# Antibody substitutions against an aphid MADF domain-containing protein

The target is a MADF domain-containing protein from Aphididae: MSREKESQCIEDFINIYRSEHCLWKIKSREYHDKCKRDAAYKLLVEKLKEIDSSATKSVVVKKINNLRSSYRKELKKVKESTRTGSGADDVYQPKLWYFNMLSFLDDQDTPRNSRSNIESDDENSVSEVSLIEIK

The starting antibody Fv, with VH and VL each numbered sequentially: VH: QVQLVQSGAEVKKPGASVKVSCKASGYTFTKFLMHWVRQAPGQGLEWMGRIVAITGHAKYAPRLQDRVTMTRDTSTSTVYMELSSLRSEDTAVYYCAREDLFFHIDYWGQGTTVTVSS VL: DVVMTQSPLSLPVTLGQPASISCKSSQSLVLVFGSNSLHWFQQRPGQSPRRLIYKASNRSSGVPDRFSGSGSGTDFTLKISRVEAEDVGVYYCMQDFESVPTFGQGTRLEIK

Structure prediction before any mutation:
Amino acid sequence: MSREKESQCIEDFINIYRSEHCLWKIKSREYHDKCKRDAAYKLLVEKLKEIDSSATKSVVVKKINNLRSSYRKELKKVKESTRTGSGADDVYQPKLWYFNMLSFLDDQDTPRNSRSNIESDDENSVSEVSLIEIK
Amino acid sequence: QVQLVQSGAEVKKPGASVKVSCKASGYTFTKFLMHWVRQAPGQGLEWMGRIVAITGHAKYAPRLQDRVTMTRDTSTSTVYMELSSLRSEDTAVYYCAREDLFFHIDYWGQGTTVTVSS
Amino acid sequence: DVVMTQSPLSLPVTLGQPASISCKSSQSLVLVFGSNSLHWFQQRPGQSPRRLIYKASNRSSGVPDRFSGSGSGTDFTLKISRVEAEDVGVYYCMQDFESVPTFGQGTRLEIK
């Protein structure tokens, strides 16, 4: 049936999410603009309905949180391999097929309390919440 | 190989409109955003707006938003920028520029010269 | 709007000598984990701009290693370690920290 259809829908979903800066550009003024955020969520709901006719904003928020959580778990493996490995051949290769599509999040994520602008009911992610000010 | 090929030069009179096209190839059109940037003779770069290829939603520079419209055709992988009520100050080279998957502008079209003269 | 200010606006340089271009922003461009939303473009005479540096210090593919970027916050620098004839052109910094990107006014690099 629709592994290709489902994969294409997820790609489109991620492309829309990336294109709607107000949903992830945490330090931008748009991030706090409820009207823009609500409009962006409607676009994502309409996309997700292509594979889930009952999709709602709540389902979209959960999907975003799951994508971010999966991405961060995979990114942690990459970061740990660069710390322990001695070259490019030792670097963990991500297994998520959409991994590179979410790299726009690398510089935008904040401690868990900053996620309040994304309606989230999933607190299971391992957070790299320390700020990089000491780097 | 990513390519952005723009329509040819235009000569227009004040008050007319111009529509510039930018055909994309070498990548999946709907994955990316397209920006429009113009450069008046001897001047710097001025951002005009951007369009989201997958949704067709556009955002415009406030100074231009009453006169600029951006559209796209996903079947031909082409974006369009239309500027109305042309003035001599609109004489410039108009560029399309792609925003990559990391949301940074990377590839630029060859430019389209628009000359507005009476 | 984030104002980007470049200096100098005109930079005559002797072939083989270093060049340095400053870009200052009206607000901090530092992202959550310390990278900066600041990019550099080169526009050779008669050509479209091309990206040289992204996120303040990362060279784009195909850009010679004589180009380097540095800085953080509001102060950024593009350096060319040894200027070659092909480096003639105008250099722009750009921020995309906000949704609306803005450019510096450009620095014209010339060979004296």
């Amino acid at each position: 049936m629709s592994r290709e259809k489902e994969s294409q829908c997820i790609e489109d979903f991620i492309n829309i999410y990336r294109s709607e800066h107000c949903l992830w550009k945490i330090k931008s003024r748009e991030y706090h603009d409820k009207c823009k955020r609500d409009a962006a969520y409607k676009l994502l709901v309409e996309k997700l309905k292509e594979i889930d006719s009952s999709a709602t904003k709540s389902v979209v928020v959960k999907k975003i949180n799951n994508l971010r959580s999966s991405y961060r778990k995979e990114l942690k493996k990459v970061k740990e391999s660069t710390r322990t490995g001695s070259g490019a051949d030792d670097v963990y290769q991500p297994k998520l097929w959409y991994f590179n599509m979410l790299s726009f999040l690398d510089d935008q994520d904040t401690p868990r309390n900053s996620r309040s602008n994304i309606e989230s009911d999933d607190e299971n992610s391992v957070s790299e919440v320390s700020l990089i000010e000491i780097k | 190989q990513v390519q952005l090929v723009q329509s040819g030069a235009e000569v227009k009179k004040p008050g007319a409109s111009v529509k510039v096209s930018c055909k994309a190839s070498g990548y999946t059109f709907t994955k990316f955003l397209m920006h429009w940037v113009r450069q008046a003779p001897g001047q710097g770069l001025e951002w005009m707006g951007r369009i989201v290829a997958i949704t067709g939603h556009a955002k415009y520079a406030p100074r231009l938003q009453d006169r600029v419209t951006m559209t796209r055709d996903t079947s031909t992988s082409t974006v369009y920028m239309e500027l109305s009520s042309l003035r001599s100050e609109d004489t410039a080279v108009y560029y399309c520029a792609r925003e990559d998957l990391f949301f940074h502008i990377d590839y630029w079209g060859q430019g389209t010269t628009v000359t507005v003269s009476s | 709007d984030v104002v980007m200010t470049q200096s100098p606006l005109s930079l005559p340089v002797t072939l083989g000598q270093p060049a340095s271009i400053s870009c200052k922003s009206s607000q901090s461009l530092v992202l959550v984990f310390g990278s900066n939303s600041l990019h550099w473009f080169q526009q050779r005479p008669g050509q479209s701009p091309r990206r040289l540096i992204y996120k303040a210090s990362n060279r784009s593919s195909g850009v010679p290693d004589r180009f380097s970027g540095s800085g953080s916050g509001t102060d950024f620098t593009l350096k060319i370690s040894r200027v070659e004839a092909e480096d003639v052109g105008v250099y722009y910094c750009m921020q995309d920290f906000e949704s609306v990107p803005t450019f510096g006014q450009g620095t014209r690099l010339e060979i004296k």

All structures and binding outcomes here are computed predictions, not measurements.

## Round 1: VH Lys59→Asp / VL Leu31→Val / VL Ser99→Asp

What do two aspartates and a valine do?

Prediction: The variant is a far poorer predicted binder than the start, which remains the current lead. Originally, VH Lys59 forms a salt bridge with target Glu30, VL Ser99 hydrogen-bonds to target His21 and Glu30, and VL Leu31 rests against target Asp107. The variant cannot be placed reliably, but two acids near Glu30 would plausibly repel it.

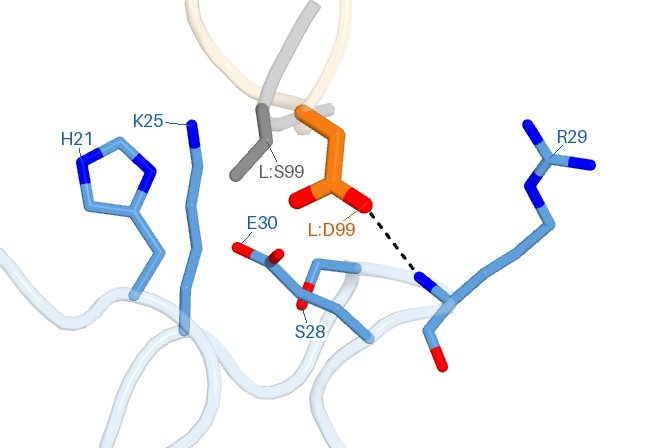
VL Ser99→Asp, with the old side chain gray, the new one orange, and target residues including His21 and Glu30 blue. In every panel, a dashed line is a polar contact in that particular model; the text goes by what most predictions agree on, which may be fewer bonds.

## Round 2: VH Ile54→Lys / VH His57→Val

How does CDR-H2 take this pair?

Prediction: It is expected to hurt badly. In the current lead, VH Ile54 lies against target Asp12 and Ile16, and VH His57 against target Leu43. No dependable pose emerges afterward. Lysine may fit this helical surface poorly despite the nearby acid, or valine may fall short of Leu43.

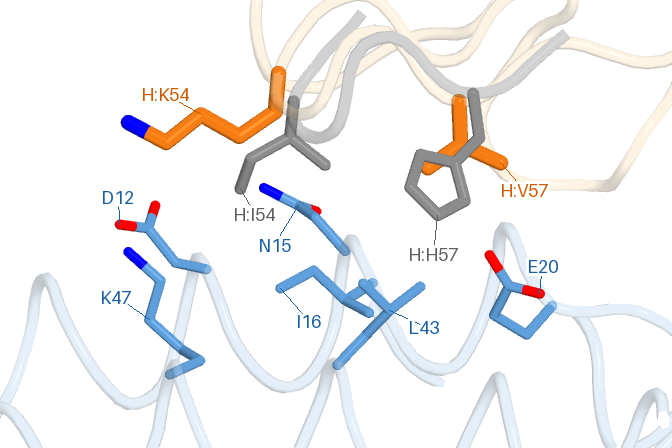
VH Ile54→Lys / VH His57→Val laid onto the earlier pose, with target Asp12, Ile16 and Leu43.

## Round 3: VH Phe32→His / VH Phe102→Gly / VL Phe97→Leu

What follows from replacing three phenylalanines?

Prediction: This design is predicted to bind better and becomes the current lead. VH position 32 has no stable target contact either way. VH Gly102 gives up the ring's contact with target Ser103, while VL Leu97 still meets target Lys27. These contacts do not explain the gain.

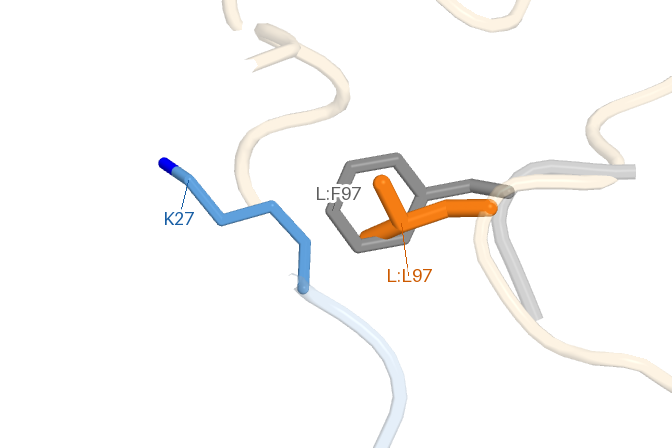
VL Phe97→Leu beside target Lys27.

## Round 4: VL Val32→Thr / VL Leu97→Glu

How do polar side chains fare at these sites?

Prediction: Modelled binding is much worse. In the current lead, VL Val32 nestles against target Ile26, Gln108 and Asp109 and shares a backbone hydrogen bond with Asp107, while VL Leu97 touches target Lys27. The variant has no reliable pose. Lost nonpolar packing may be responsible, since leucine can suit a lysine's hydrocarbon stem better than an opposite charge does.

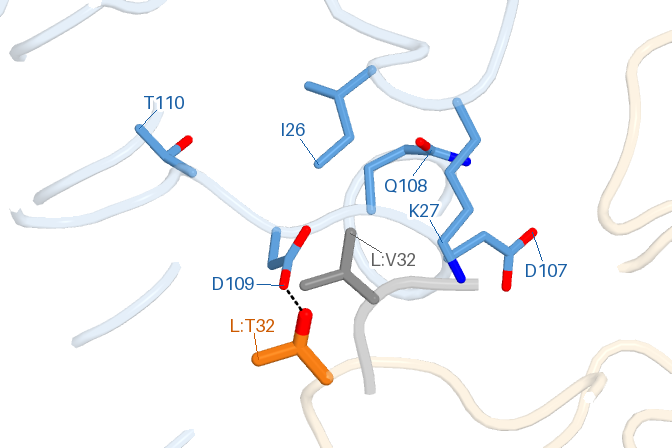
VL Val32→Thr with target Ile26, Lys27 and Asp107 through Thr110.

## Round 5: VH Ile54→Ser / VL Phe33→Asn

What happens with smaller, polar residues in CDR-H2 and CDR-L1?

Prediction: The pair is expected to help greatly, and both are carried forward. VH Ser54 trades packing against target Asp12 and Ile16 for hydrogen bonds to Asp12 and Asn15. Where VL Phe33 lies along the target's acidic stretch from Asp106 to Thr110, asparagine bonds to Asp107 through both backbone and side chain.

The pose also shifts, adding hydrogen bonds from VH Thr30 to target Asn15 and VH Arg50 to target Ser19, while VH Glu99 loses one to target His21. Both polar patches probably prefer hydrogen-bonding partners, though neither substitution can be credited alone.

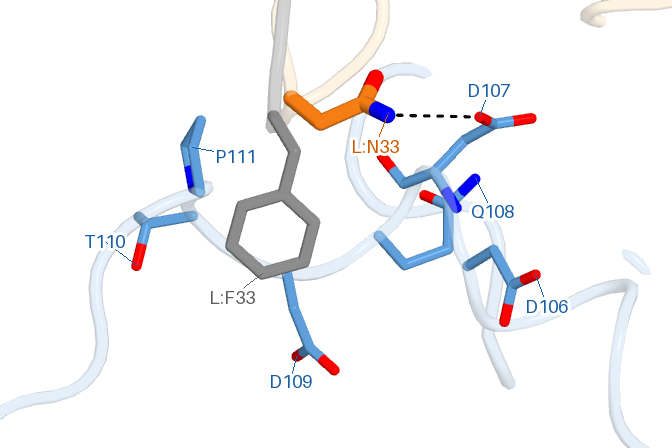
VL Phe33→Asn with target Asp106 through Pro111.

## Round 6: VL Ser99→Ile

What does isoleucine do in CDR-L3?

Prediction: It makes a far poorer predicted binder. VL Ser99 sits against target His21 and hydrogen-bonds to target Glu30 through backbone and side chain. With isoleucine, no convincing complex forms in the model. The site probably needs a small hydrogen-bond donor, which the aspartate in round 1 also fails to supply.

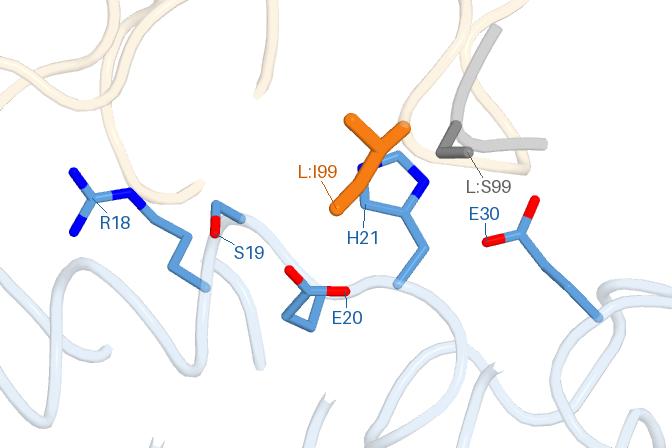
VL Ser99→Ile laid onto the earlier pose, with target His21 and Glu30.

## Round 7: VH Thr30→Lys / VH Leu101→Ser

How does this CDR-H1 and CDR-H3 pair compare?

Prediction: Expected binding is about the same, so the current lead stays. VH position 30 keeps its bond to target Asn15, made through the backbone. VH Ser101 exchanges leucine's packing against target Asn100 for a backbone hydrogen bond to target Ser103, and VH Lys31 loses touch with target Met101. The changes may roughly cancel.

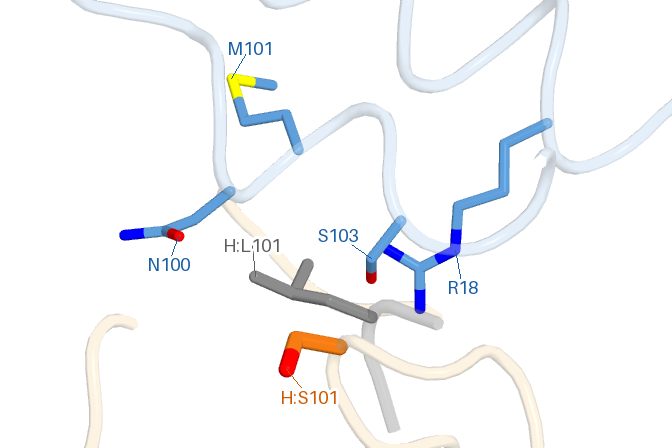
VH Leu101→Ser with target Arg18, Asn100, Met101 and Ser103.

## Round 8: VL Asn33→Pro / VL Asp96→Gly

What do proline and glycine bring to these loops?

Prediction: The variant is predicted to bind much worse. VL Pro33 loses all of asparagine's contacts with target Asp107, plausibly because proline has no hydrogen-bond donor and constrains the loop. VL Gly96 retains a backbone bond to target Lys25 but loses the salt bridge. VL Val32 also leaves target Ile26 and Lys27. Either substitution could drive the decline.

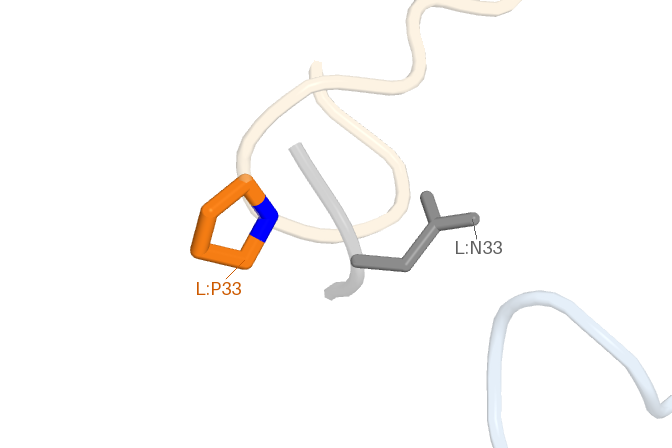
VL Asn33→Pro, with the earlier binder laid onto the new pose.

## Round 9: VH Phe103→Gly

What is the effect of removing this CDR-H3 side chain?

Prediction: The result is a better predicted binder and the new current lead. VH Phe103 contacts target Trp24 and Phe104 in the starting design but has no consistent partner going into this round. Glycine only grazes target Arg18 and Phe104, so new contacts explain little. Removing an idle ring may let the loop settle.

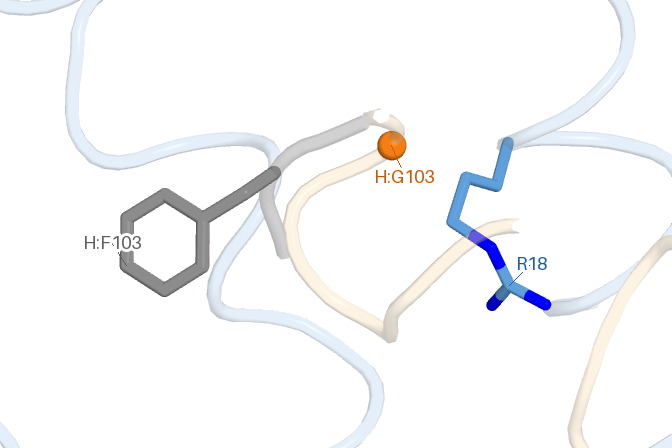
VH Phe103→Gly near target Arg18, with the earlier binder laid onto the new pose.

## Round 10: VH Ser54→Asp / VL Ser37→Asn

How do an acid and an amide compare with two serines?

Prediction: They are expected to hurt. VH Asp54 keeps the hydrogen bond to target Asn15 but replaces the one to target Asp12 with a probably repulsive meeting of negative charges. VL Asn37 merely brushes target Lys25, to which serine hydrogen-bonds, and the VL Asp96 salt bridge to that lysine disappears too.

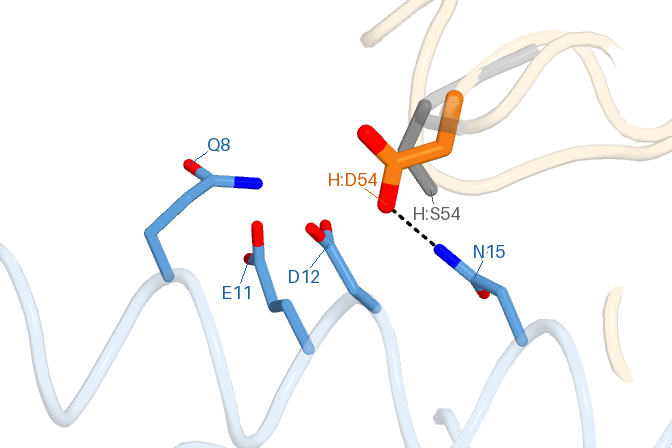
VH Ser54→Asp with target Gln8, Glu11, Asp12 and Asn15.

## Round 11: VL Asn33→Tyr / VL Val100→Pro

What do these two rings change?

Prediction: Modelled binding holds roughly level, and neither is kept. VL Tyr33 gives up asparagine's bonds to target Asp107 but lies against it and bonds to the backbone of target Asp109 and Thr110. This may offset losses elsewhere, including two links to target Lys25. VL position 100 makes no lasting contact with either side chain.

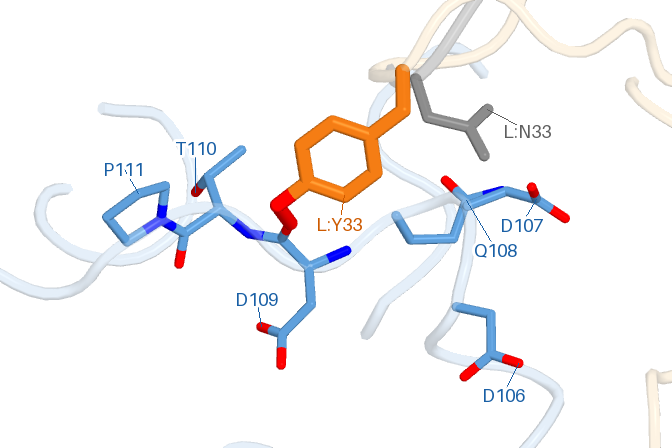
VL Asn33→Tyr with target Asp106 through Pro111.

## Round 12: VH Leu33→Ser / VH Val52→Gln / VL Val32→Gln

What if three aliphatic residues turn polar?

Prediction: This is a much poorer predicted binder. VH Leu33 normally touches target Ser19, VH Val52 touches target Asn15, and VL Val32 spans the target loops containing Ile26 and Gln108. None of their replacements holds a contact. The pose moves, and VH Arg50 and Ser54 lose bonds as well, suggesting that some of this packing positions the polar network.

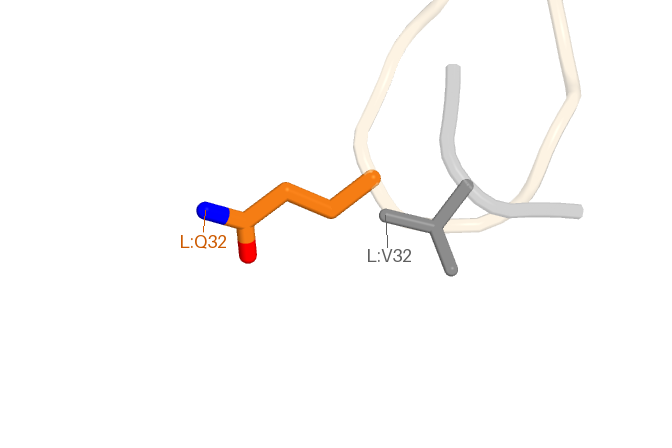
VL Val32→Gln, with the earlier binder laid onto the new pose.

## Round 13: VL Val32→Asn / VL Asn33→Met

How does CDR-L1 respond to adjacent substitutions?

Prediction: The variant is predicted to bind about equally well, leaving the current lead in place. Both residues keep their backbone bonds to target Asp107. VL Asn32 still meets target Ile26 and Gln108, while VL Met33 loses a side-chain bond but rests against target Asp107 and Asp109. The preserved backbone pairing may explain the tolerance.

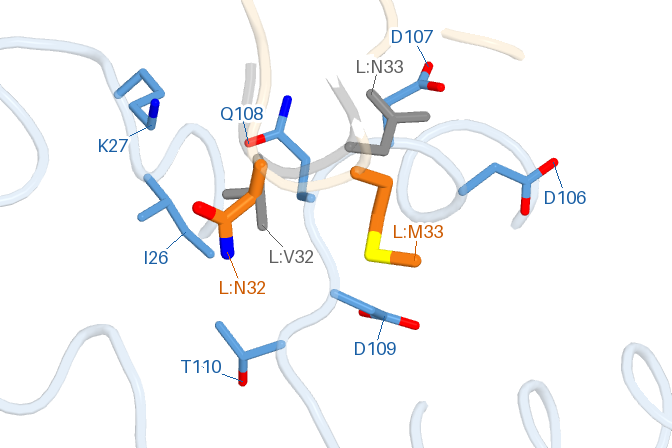
VL Val32→Asn / VL Asn33→Met with target Ile26, Lys27 and Asp106 through Thr110.

## Round 14: VH Gly102→Ser / VL Gln27→Asn / VL Val32→Leu

What comes of resizing these three residues?

Prediction: Computed binding is essentially unchanged, and the current lead stands. VH Ser102 turns a faint contact with target Ser103 into a hydrogen bond, while VL Asn27 loses glutamine's bond to target Arg29, perhaps an even trade. VL Leu32 keeps the backbone bond to target Asp107, leaving target Ile26 and Lys27 but reaching Thr110.

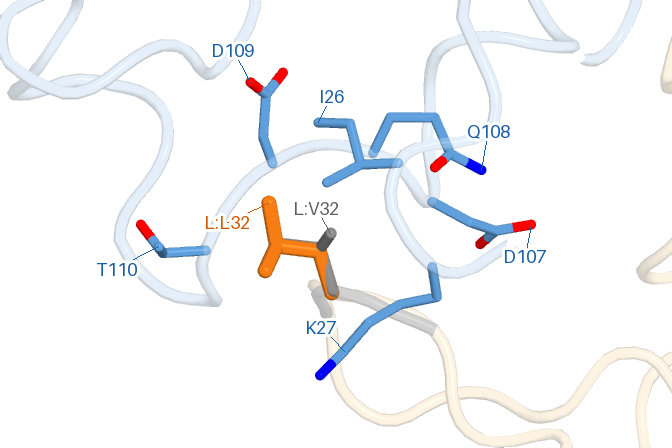
VL Val32→Leu with target Ile26, Lys27 and Asp107 through Thr110.

## The final design and the target's preferences

The round 9 design ranks highest and is a far better predicted binder than the start. It carries VH Phe32→His / Ile54→Ser / Phe102→Gly / Phe103→Gly and VL Phe33→Asn / Phe97→Leu.

Its sequence: VH: QVQLVQSGAEVKKPGASVKVSCKASGYTFTKHLMHWVRQAPGQGLEWMGRIVASTGHAKYAPRLQDRVTMTRDTSTSTVYMELSSLRSEDTAVYYCAREDLGGHIDYWGQGTTVTVSS VL: DVVMTQSPLSLPVTLGQPASISCKSSQSLVLVNGSNSLHWFQQRPGQSPRRLIYKASNRSSGVPDRFSGSGSGTDFTLKISRVEAEDVGVYYCMQDLESVPTFGQGTRLEIK

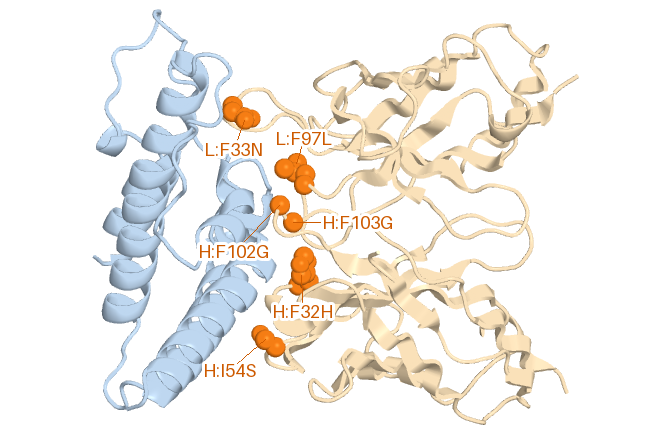
The final complex, with the target pale blue, the binder pale orange and the substituted side chains as orange spheres.

The predictions favor small, neutral hydrogen-bond donors beside the target's acids: serine at VH 54 for Asp12 and Asn15, and at VL 99 for Glu30. Around target Asp107, they favor backbone pairing by VL 32 and 33. Valine and asparagine serve there, although some combinations tolerate leucine or asparagine at 32 and methionine or tyrosine at 33.

Modelled salt bridges join VH Arg50 and Lys59 to target Glu20, VH Glu99 to target Arg18, VL Asp96 to target Lys25, and VL Lys55 to target Asp107. Aliphatic residues at VH 33, VH 52 and VL 97 supply packing, and glycine is preferred to phenylalanine at VH 103.

The clearest thing to avoid is a bulky nonpolar residue at VL 99. On evidence from combined substitutions only, the predictions also disfavor acids facing target Asp12 or Glu30, lysine at VH 54, proline at VL 33, and making several packing residues polar at once.